# Substitutions in a nanobody against a bacterial HicB-like antitoxin

The target is a bacterial HicB-like antitoxin of toxin-antitoxin system domain-containing protein.

Target sequence, possibly a single domain: MISSHHEYRGYVFTIEYVTEDPAFVVEFSDFPNIVTSGTTLSEAFQNACEALDLHLESLQKLRKRLPKPKHSLVVHTV

Starting nanobody, numbered sequentially along the chain: QVQLVETGGGSVQAGDSLTLSCAASERIPSINAMGWYRQVPGKEREPVAALITKAGVTNYADSVEGRFTISRDNAKNTMYLRMSSLKPEDTAVYYCAAIRYPRGEPSTDYWGQGTQVTVSS

Co-folded model of the target and the binder:
Amino acid sequence: MISSHHEYRGYVFTIEYVTEDPAFVVEFSDFPNIVTSGTTLSEAFQNACEALDLHLESLQKLRKRLPKPKHSLVVHTV
Amino acid sequence: QVQLVETGGGSVQAGDSLTLSCAASERIPSINAMGWYRQVPGKEREPVAALITKAGVTNYADSVEGRFTISRDNAKNTMYLRMSSLKPEDTAVYYCAAIRYPRGEPSTDYWGQGTQVTVSS
Repeated sequence: MISSHHEYRGYVFTIEYVTEDPAFVVEFSDFPNIVTSGTTLSEAFQNACEALDLHLESLQKLRKRLPKPKHSLVVHTV
Repeated sequence: QVQLVETGGGSVQAGDSLTLSCAASERIPSINAMGWYRQVPGKEREPVAALITKAGVTNYADSVEGRFTISRDNAKNTMYLRMSSLKPEDTAVYYCAAIRYPRGEPSTDYWGQGTQVTVSS
């Protein structure tokens, strides 16, 4: 199982390989209704960015408020 | 060369329903988002509904949310706007639009020529 964490335009998303599809499936914590995937990790990442860009543009055009990012990639110093 | 054609407009009474269709004149590869806009003479064209096909998400203007439904028939490359509980304020020319990815500027969008919807009280 491959799972990775990413950030685009301040929003965090994960990419996980799902053997049943098969596909690299994208999940945005701030947009749980976005459904997109790819046949490779790189394709899934590109599709995530495209999906987010179009979704945010649509929300802005419709004068909807954008959700504030709940999480960012944080570097902790111990 | 690709053109979008709206159909289904007409005159109805308040409270009625109407379904608009948007068909491409030929297949458009890689469409990532589709939407409906409307314009009242003398005002700017305003967005009504969007379907983000890449994301599987639909978005609506507040004024139509709960009354209008955007959908797509992937096999026919056709988009629909089901409008219910119509009000006189919904009177406008309705345009469909489609966006291909990768896109640079919004000017690369495809637009229809519009269909009139008139809602009488």

Nothing here was measured in an experiment; all structures and binding effects are computational predictions.

## Step 1: N32D and K54H

This pair scores far below the starting design, which remains the baseline. In the baseline, binder N32 in CDR1 rests against target L54, and binder K54 in CDR2 forms a salt bridge with target E50. The variant has no reliable pose from which to read contacts. Aspartate would put charge beside a leucine, while histidine is shorter than lysine and mostly neutral, so either could be costly.

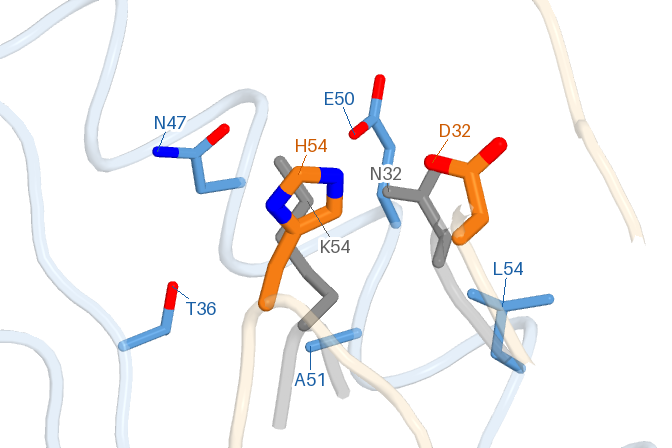
K54H and N32D near target E50 and L54, with old side chains in gray, new ones in orange and target residues in blue. Only one of the repeated predictions is pictured each time, with dashes for its possible hydrogen bonds; the text counts only contacts that most of the models share.

## Step 2: A33L and G56D

Predicted binding is weaker, and the baseline stands. Binder A33 in CDR1 lies against target L54, whereas leucine only brushes target S58 and K61. In CDR2, glycine grazes target V35, and aspartate adds only a faint touch on target N33.

In CDR3, binder Y101 loses its packing on target E50, and binder R103 moves away from both its salt-bridge partner, target E57, and the like-charged K61. These indirect losses may explain the decline.

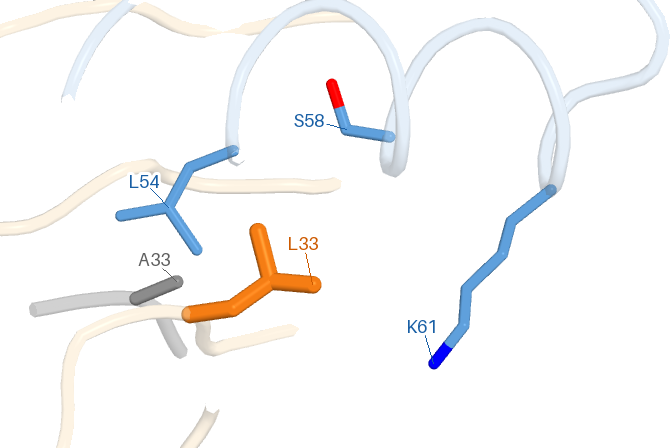
A33L with target L54, S58 and K61.

## Step 3: G56Q and V57T

The modelled interaction gets stronger, and both CDR2 substitutions enter the baseline. Binder Q56 packs against target V35, which glycine hardly reached. Binder T57 keeps valine's contacts with target N33, I34 and H55 and adds a hydrogen bond to that histidine. Threonine has nearly valine's shape but carries a hydroxyl, which plausibly suits this partly polar patch.

Elsewhere, binder K54 gains packing on target E50, binder A33 loses its packing on target L54, and binder R103 no longer sits near target K61. The gain cannot be assigned to either substitution alone.

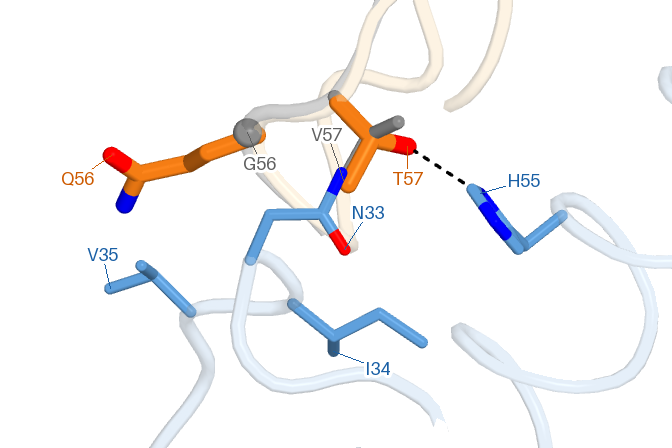
V57T and G56Q with target N33, I34, V35 and H55.

## Step 4: N32L and N59D

The calculation strongly disfavors this pair, and it is dropped. Binder N32 contacts target L54, while binder N59 in CDR2 hydrogen-bonds to target S58 and lies against target L59. No dependable pose emerges for the variant. Leucine seems a natural neighbor for leucine, but aspartate removes the amide's hydrogen-bond donor and brings charge to a partly nonpolar site. The two effects cannot be separated.

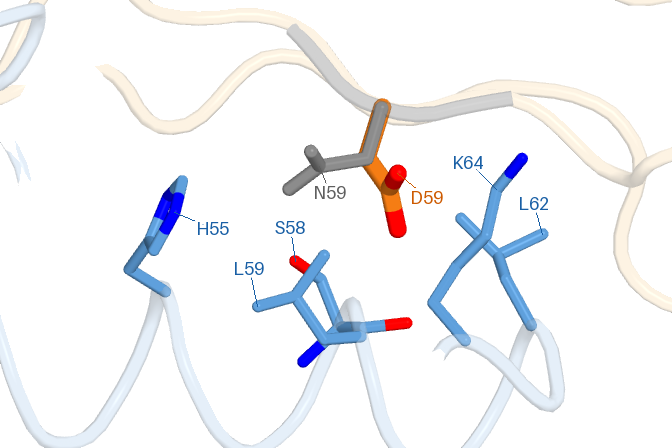
N59D laid onto the earlier design's pose, with target H55, S58 and L59.

## Step 5: A55R and Y101L

The predicted effect is strongly negative, leaving the baseline unchanged. Binder A55 in CDR2 nestles against target I34 and A51, with a backbone-to-backbone hydrogen bond to target V35. Binder Y101 covers target E50 and L54. The variant cannot be placed with confidence. A long, charged arginine probably fits poorly where a methyl group sat, and leucine gives up tyrosine's broad ring.

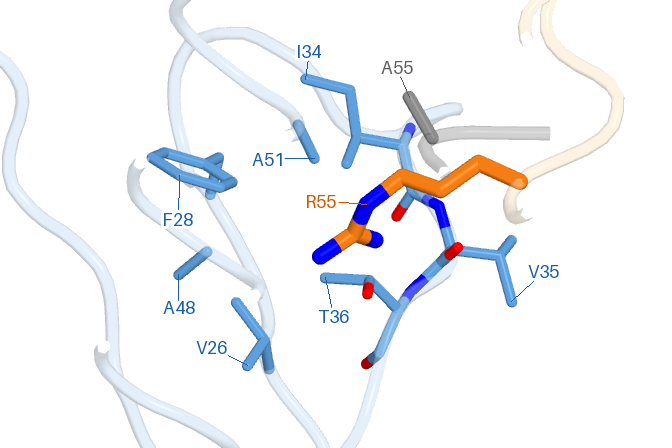
A55R laid onto the earlier design's pose, with target I34, V35 and A51.

## Step 6: Q56K and T57P

Predicted binding is much weaker, so neither substitution is kept. The baseline uses binder Q56 against target V35 and binder T57 against target N33, I34 and H55; the variant's pose is uncertain. Proline lacks the hydroxyl for bonding to the histidine and restricts the backbone, which could distort CDR2. Lysine's added charge may also contribute.

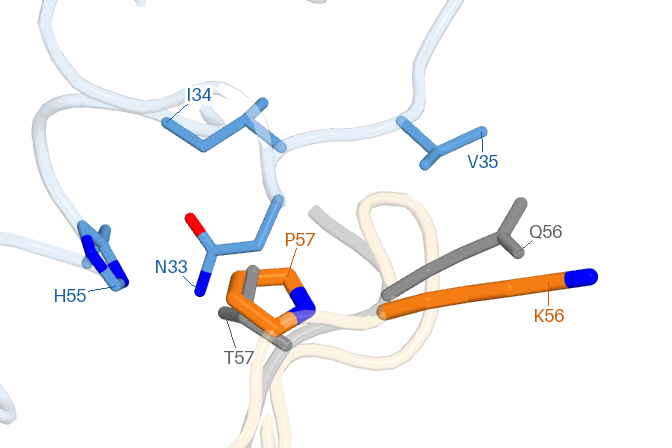
T57P and Q56K with target N33, I34, V35 and H55.

## Step 7: K54R and Q56G

This variant scores well below the baseline and is set aside. Besides its salt bridge to target E50, binder K54 hydrogen-bonds to target N47, makes a backbone hydrogen bond with target T36, and packs along target N47, E50 and A51.

The new pose is unresolved. Arginine keeps the charge, but its wide, flat tip may not fit this arrangement. Glycine also gives up the packing of binder Q56 on target V35, although the starting design finds a pose with glycine there.

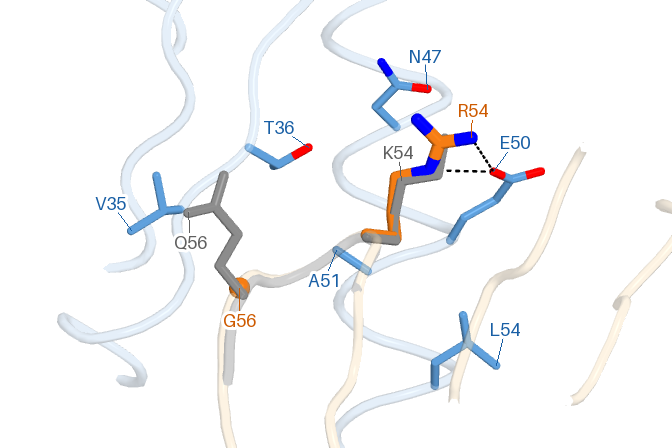
K54R and Q56G with target V35, T36, N47, E50 and A51.

## Step 8: A55L

On its own, this substitution makes the modelled interaction much weaker, and alanine stays. Leucine yields no trustworthy pose despite being nonpolar like the neighboring target I34 and A51. Size is the likely problem: the backbone hydrogen bond to target V35 holds binder position 55 close to the surface, leaving little room. Crowding could also account for the result with arginine.

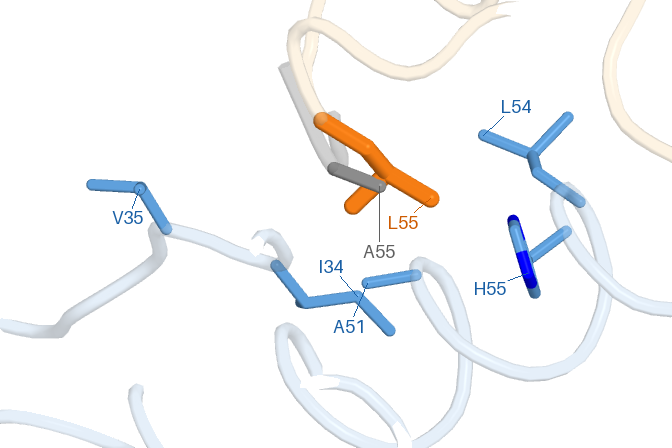
A55L with target I34, V35 and A51.

## Step 9: N59D and Y101I

The pair is heavily disfavored by the calculation and is not retained. Without a credible pose, it is unclear what becomes of binder N59's contacts with target S58 and L59, or binder Y101's with target E50 and L54. N59D has now fared badly with different partners, which casts suspicion on it without isolating it. Isoleucine may also be a poor stand-in for a flat aromatic ring.

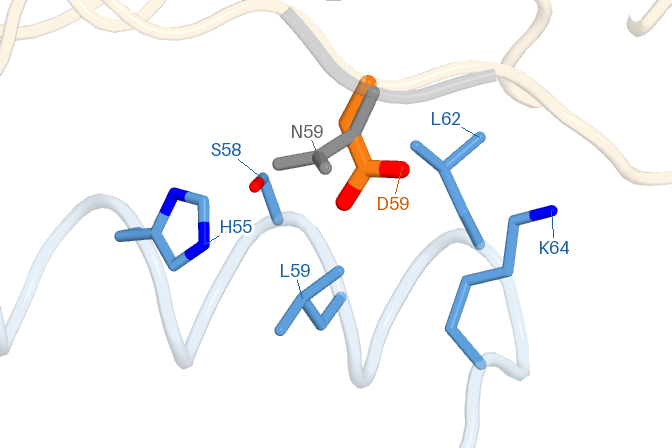
N59D laid onto the earlier design's pose, with target H55, S58 and L59.

## Step 10: K54R and T57A

A large negative effect is predicted, and the baseline holds. The variant has no well-defined placement. Alanine removes the hydroxyl that binder T57 offers target H55, along with some of the bulk facing target N33 and I34. Arginine may again disturb the fit of binder position 54 around target N47 and E50.

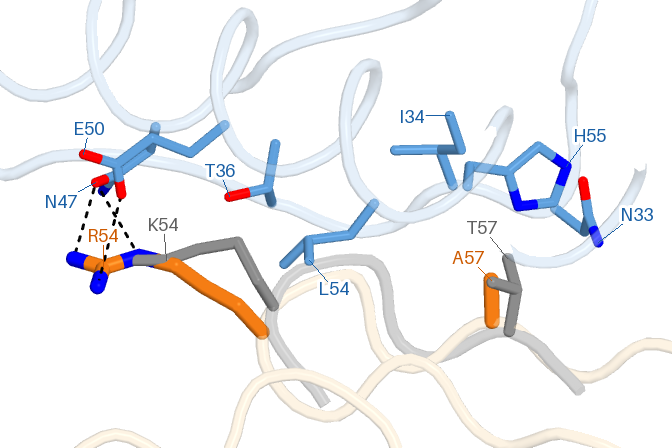
K54R and T57A with target N33, I34, N47, E50 and H55.

## Step 11: K54R and T57G

Predicted binding is far weaker, and the pair is discarded. Glycine strips binder position 57 of the side chain facing target N33, I34 and H55, and the pose is again unreliable. Every K54R variant has done poorly, suggesting that the site at target E50 needs lysine's shape as well as its charge. Each, however, also removes a contacting side chain nearby.

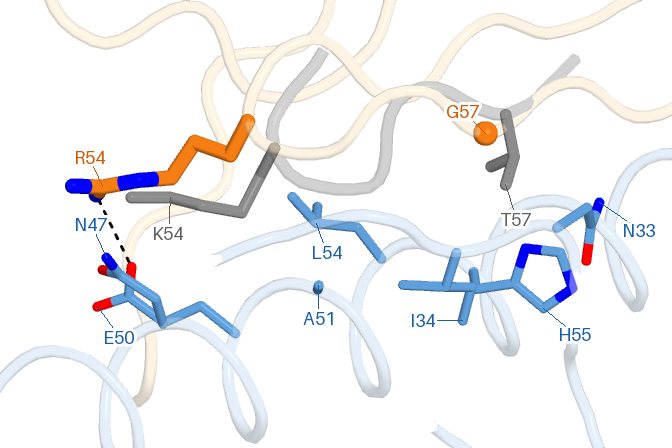
K54R and T57G with target N33, I34, N47, E50 and H55.

## Step 12: A33Y and I99E

This pair scores above the baseline and is carried forward. Binder I99 in CDR3 has no lasting target contact, while glutamate forms a salt bridge with target K61, though it also approaches the like-charged target E57. At binder position 33, alanine's faint contact with target L54 gives way to tyrosine's faint contacts with target S58 and K61. The salt bridge is the more obvious explanation, but tyrosine may share the credit.

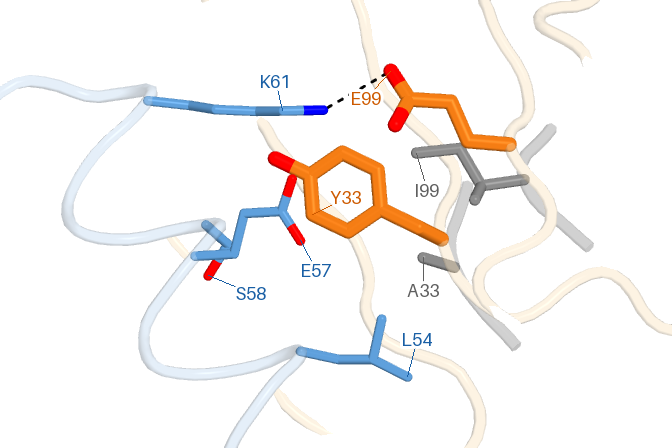
A33Y and I99E with target L54, E57, S58 and K61.

## Step 13: I28D

The predicted effect is positive, and I28D joins the baseline. Neither isoleucine nor aspartate at this CDR1 position touches the target consistently. Elsewhere, binder Y101 gains packing on target E50 and binder N32 loses its packing on target L54. An indirect shift of the loops is possible, but the contacts do not clearly explain the gain.

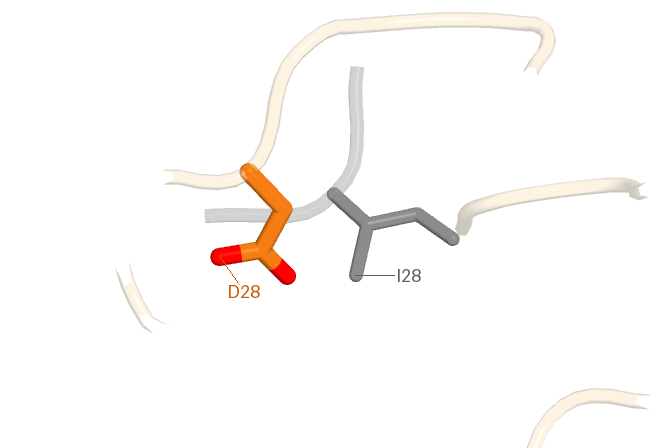
I28D, with no target residue close enough to be drawn.

## Step 14: I52P

The modelled interaction gets weaker, so isoleucine is retained. Binder I52 in CDR2 sits against target L54 and S58; proline keeps these contacts and adds target H55. Binder N32 returns to target L54, and binder Q56 hydrogen-bonds to the backbone of target V35. Binder E99 also moves away from target E57.

These apparent gains come with the loss of binder Y101's packing on target E50. That loss or proline's backbone constraint may matter more, though the contacts leave the cause open.

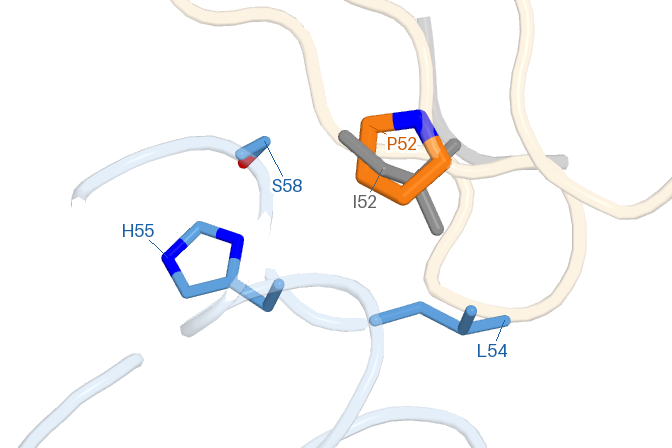
I52P with target L54, H55 and S58.

## Step 15: E99W and Y101S

This variant scores far below the baseline and is rejected. Binder E99's salt bridge with target K61 becomes a glancing contact from tryptophan, and the like-charge approach to target E57 disappears. Binder Y101 packs against target E50 and L54 and hydrogen-bonds to target D53, whereas serine makes no sustained contact. Serine has a hydroxyl but apparently lacks the reach to use it. Binder N32 regains target L54, which seems small compensation for these CDR3 losses.

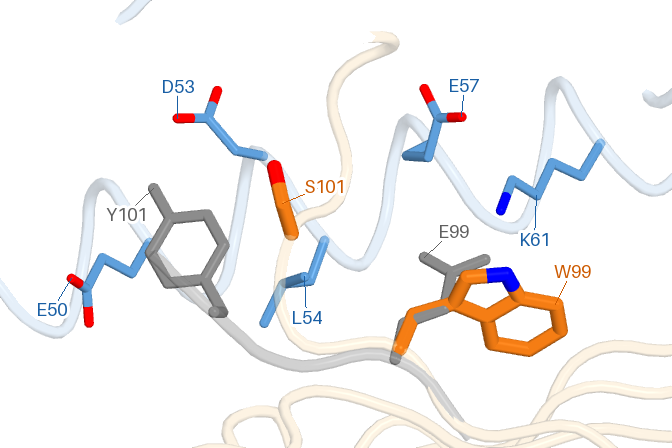
Y101S and E99W with target E50, D53, L54, E57 and K61.

## Step 16: I52L and E99I

The calculation disfavors this pair by a wide margin, and the baseline is kept. No convincing pose is found. Isoleucine at binder position 99 cannot form the salt bridge to target K61, but earlier designs find a pose with that residue. This suggests a role for I52L, whose different branching may fit less well against target L54 and S58.

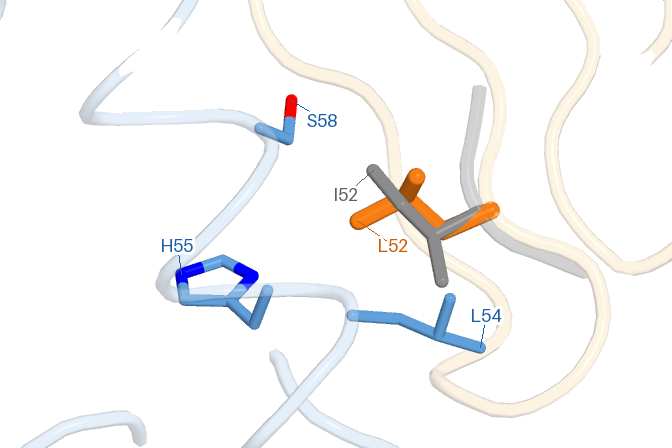
I52L with target L54, H55 and S58.

## Step 17: A55V and Y101K

Predicted binding is much weaker, and neither substitution is adopted. The variant's placement is uncertain. Even valine may crowd the space that binder A55 occupies beside target I34 and A51. Lysine at binder position 101 could in principle pair with target E50 or D53, but it gives up the ring that covers target L54.

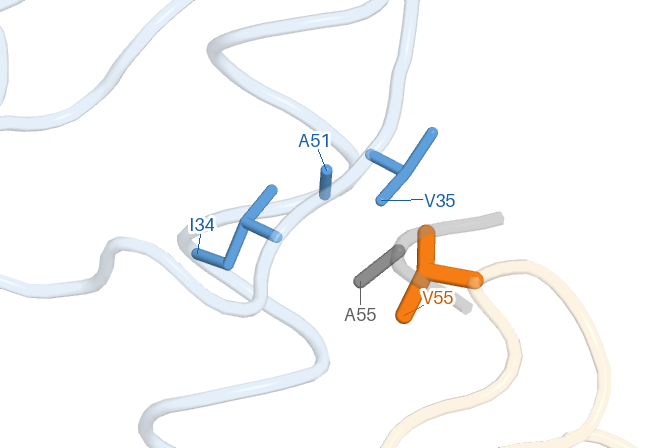
A55V with target I34, V35 and A51.

## The resulting design

The best design overall comes from step 13 and carries I28D, A33Y, G56Q, V57T and I99E. It scores far above the start and has a confidently predicted interface.

Final sequence: QVQLVETGGGSVQAGDSLTLSCAASERDPSINYMGWYRQVPGKEREPVAALITKAQTTNYADSVEGRFTISRDNAKNTMYLRMSSLKPEDTAVYYCAAERYPRGEPSTDYWGQGTQVTVSS

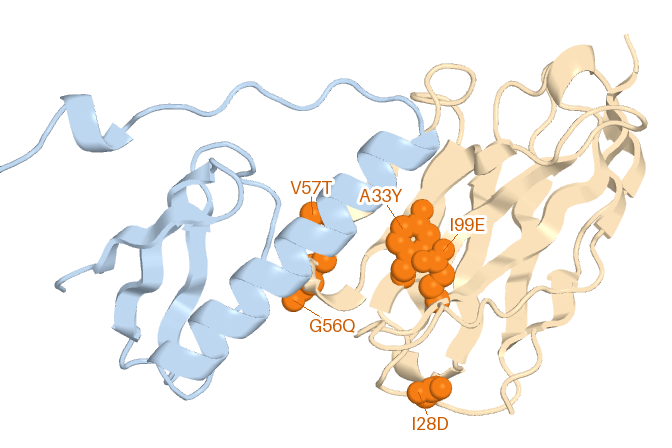
The whole final complex, with the target in pale blue, the binder in pale orange and side chains that differ from the start as orange spheres.

## What the predictions favor for this target

The predictions favor a close-fitting CDR2. Binder I52 supplies nonpolar packing on target L54 and S58, K54 pairs with target E50 and N47, and a small A55 allows backbone bonding to target V35. Binder Q56 packs on that same valine, while the neutral polar T57 and N59 hydrogen-bond to target H55 and S58, respectively.

Along the target's helical surface, the models favor aromatic rings and complementary charges. Binder Y33 ends up against target L54, S58 and K61, and binder Y101 covers target E50 and L54 while bonding to D53. Binder E99 pairs with target K61, and binder R103 with target E57. In the framework, which was never varied, binder P47 rests on target L62, and binder Y60, D62 and E65 engage target K64. Away from the interface, aspartate is favored over isoleucine at binder position 28.

The clearest substitutions to avoid are leucine at binder position 55 and proline at 52, each disfavored alone. Evidence from pairs also argues against other enlargements of binder A55, replacing K54 or Y101, shrinking T57 or making it proline, introducing aspartate at 59, and giving up the salt bridge from E99.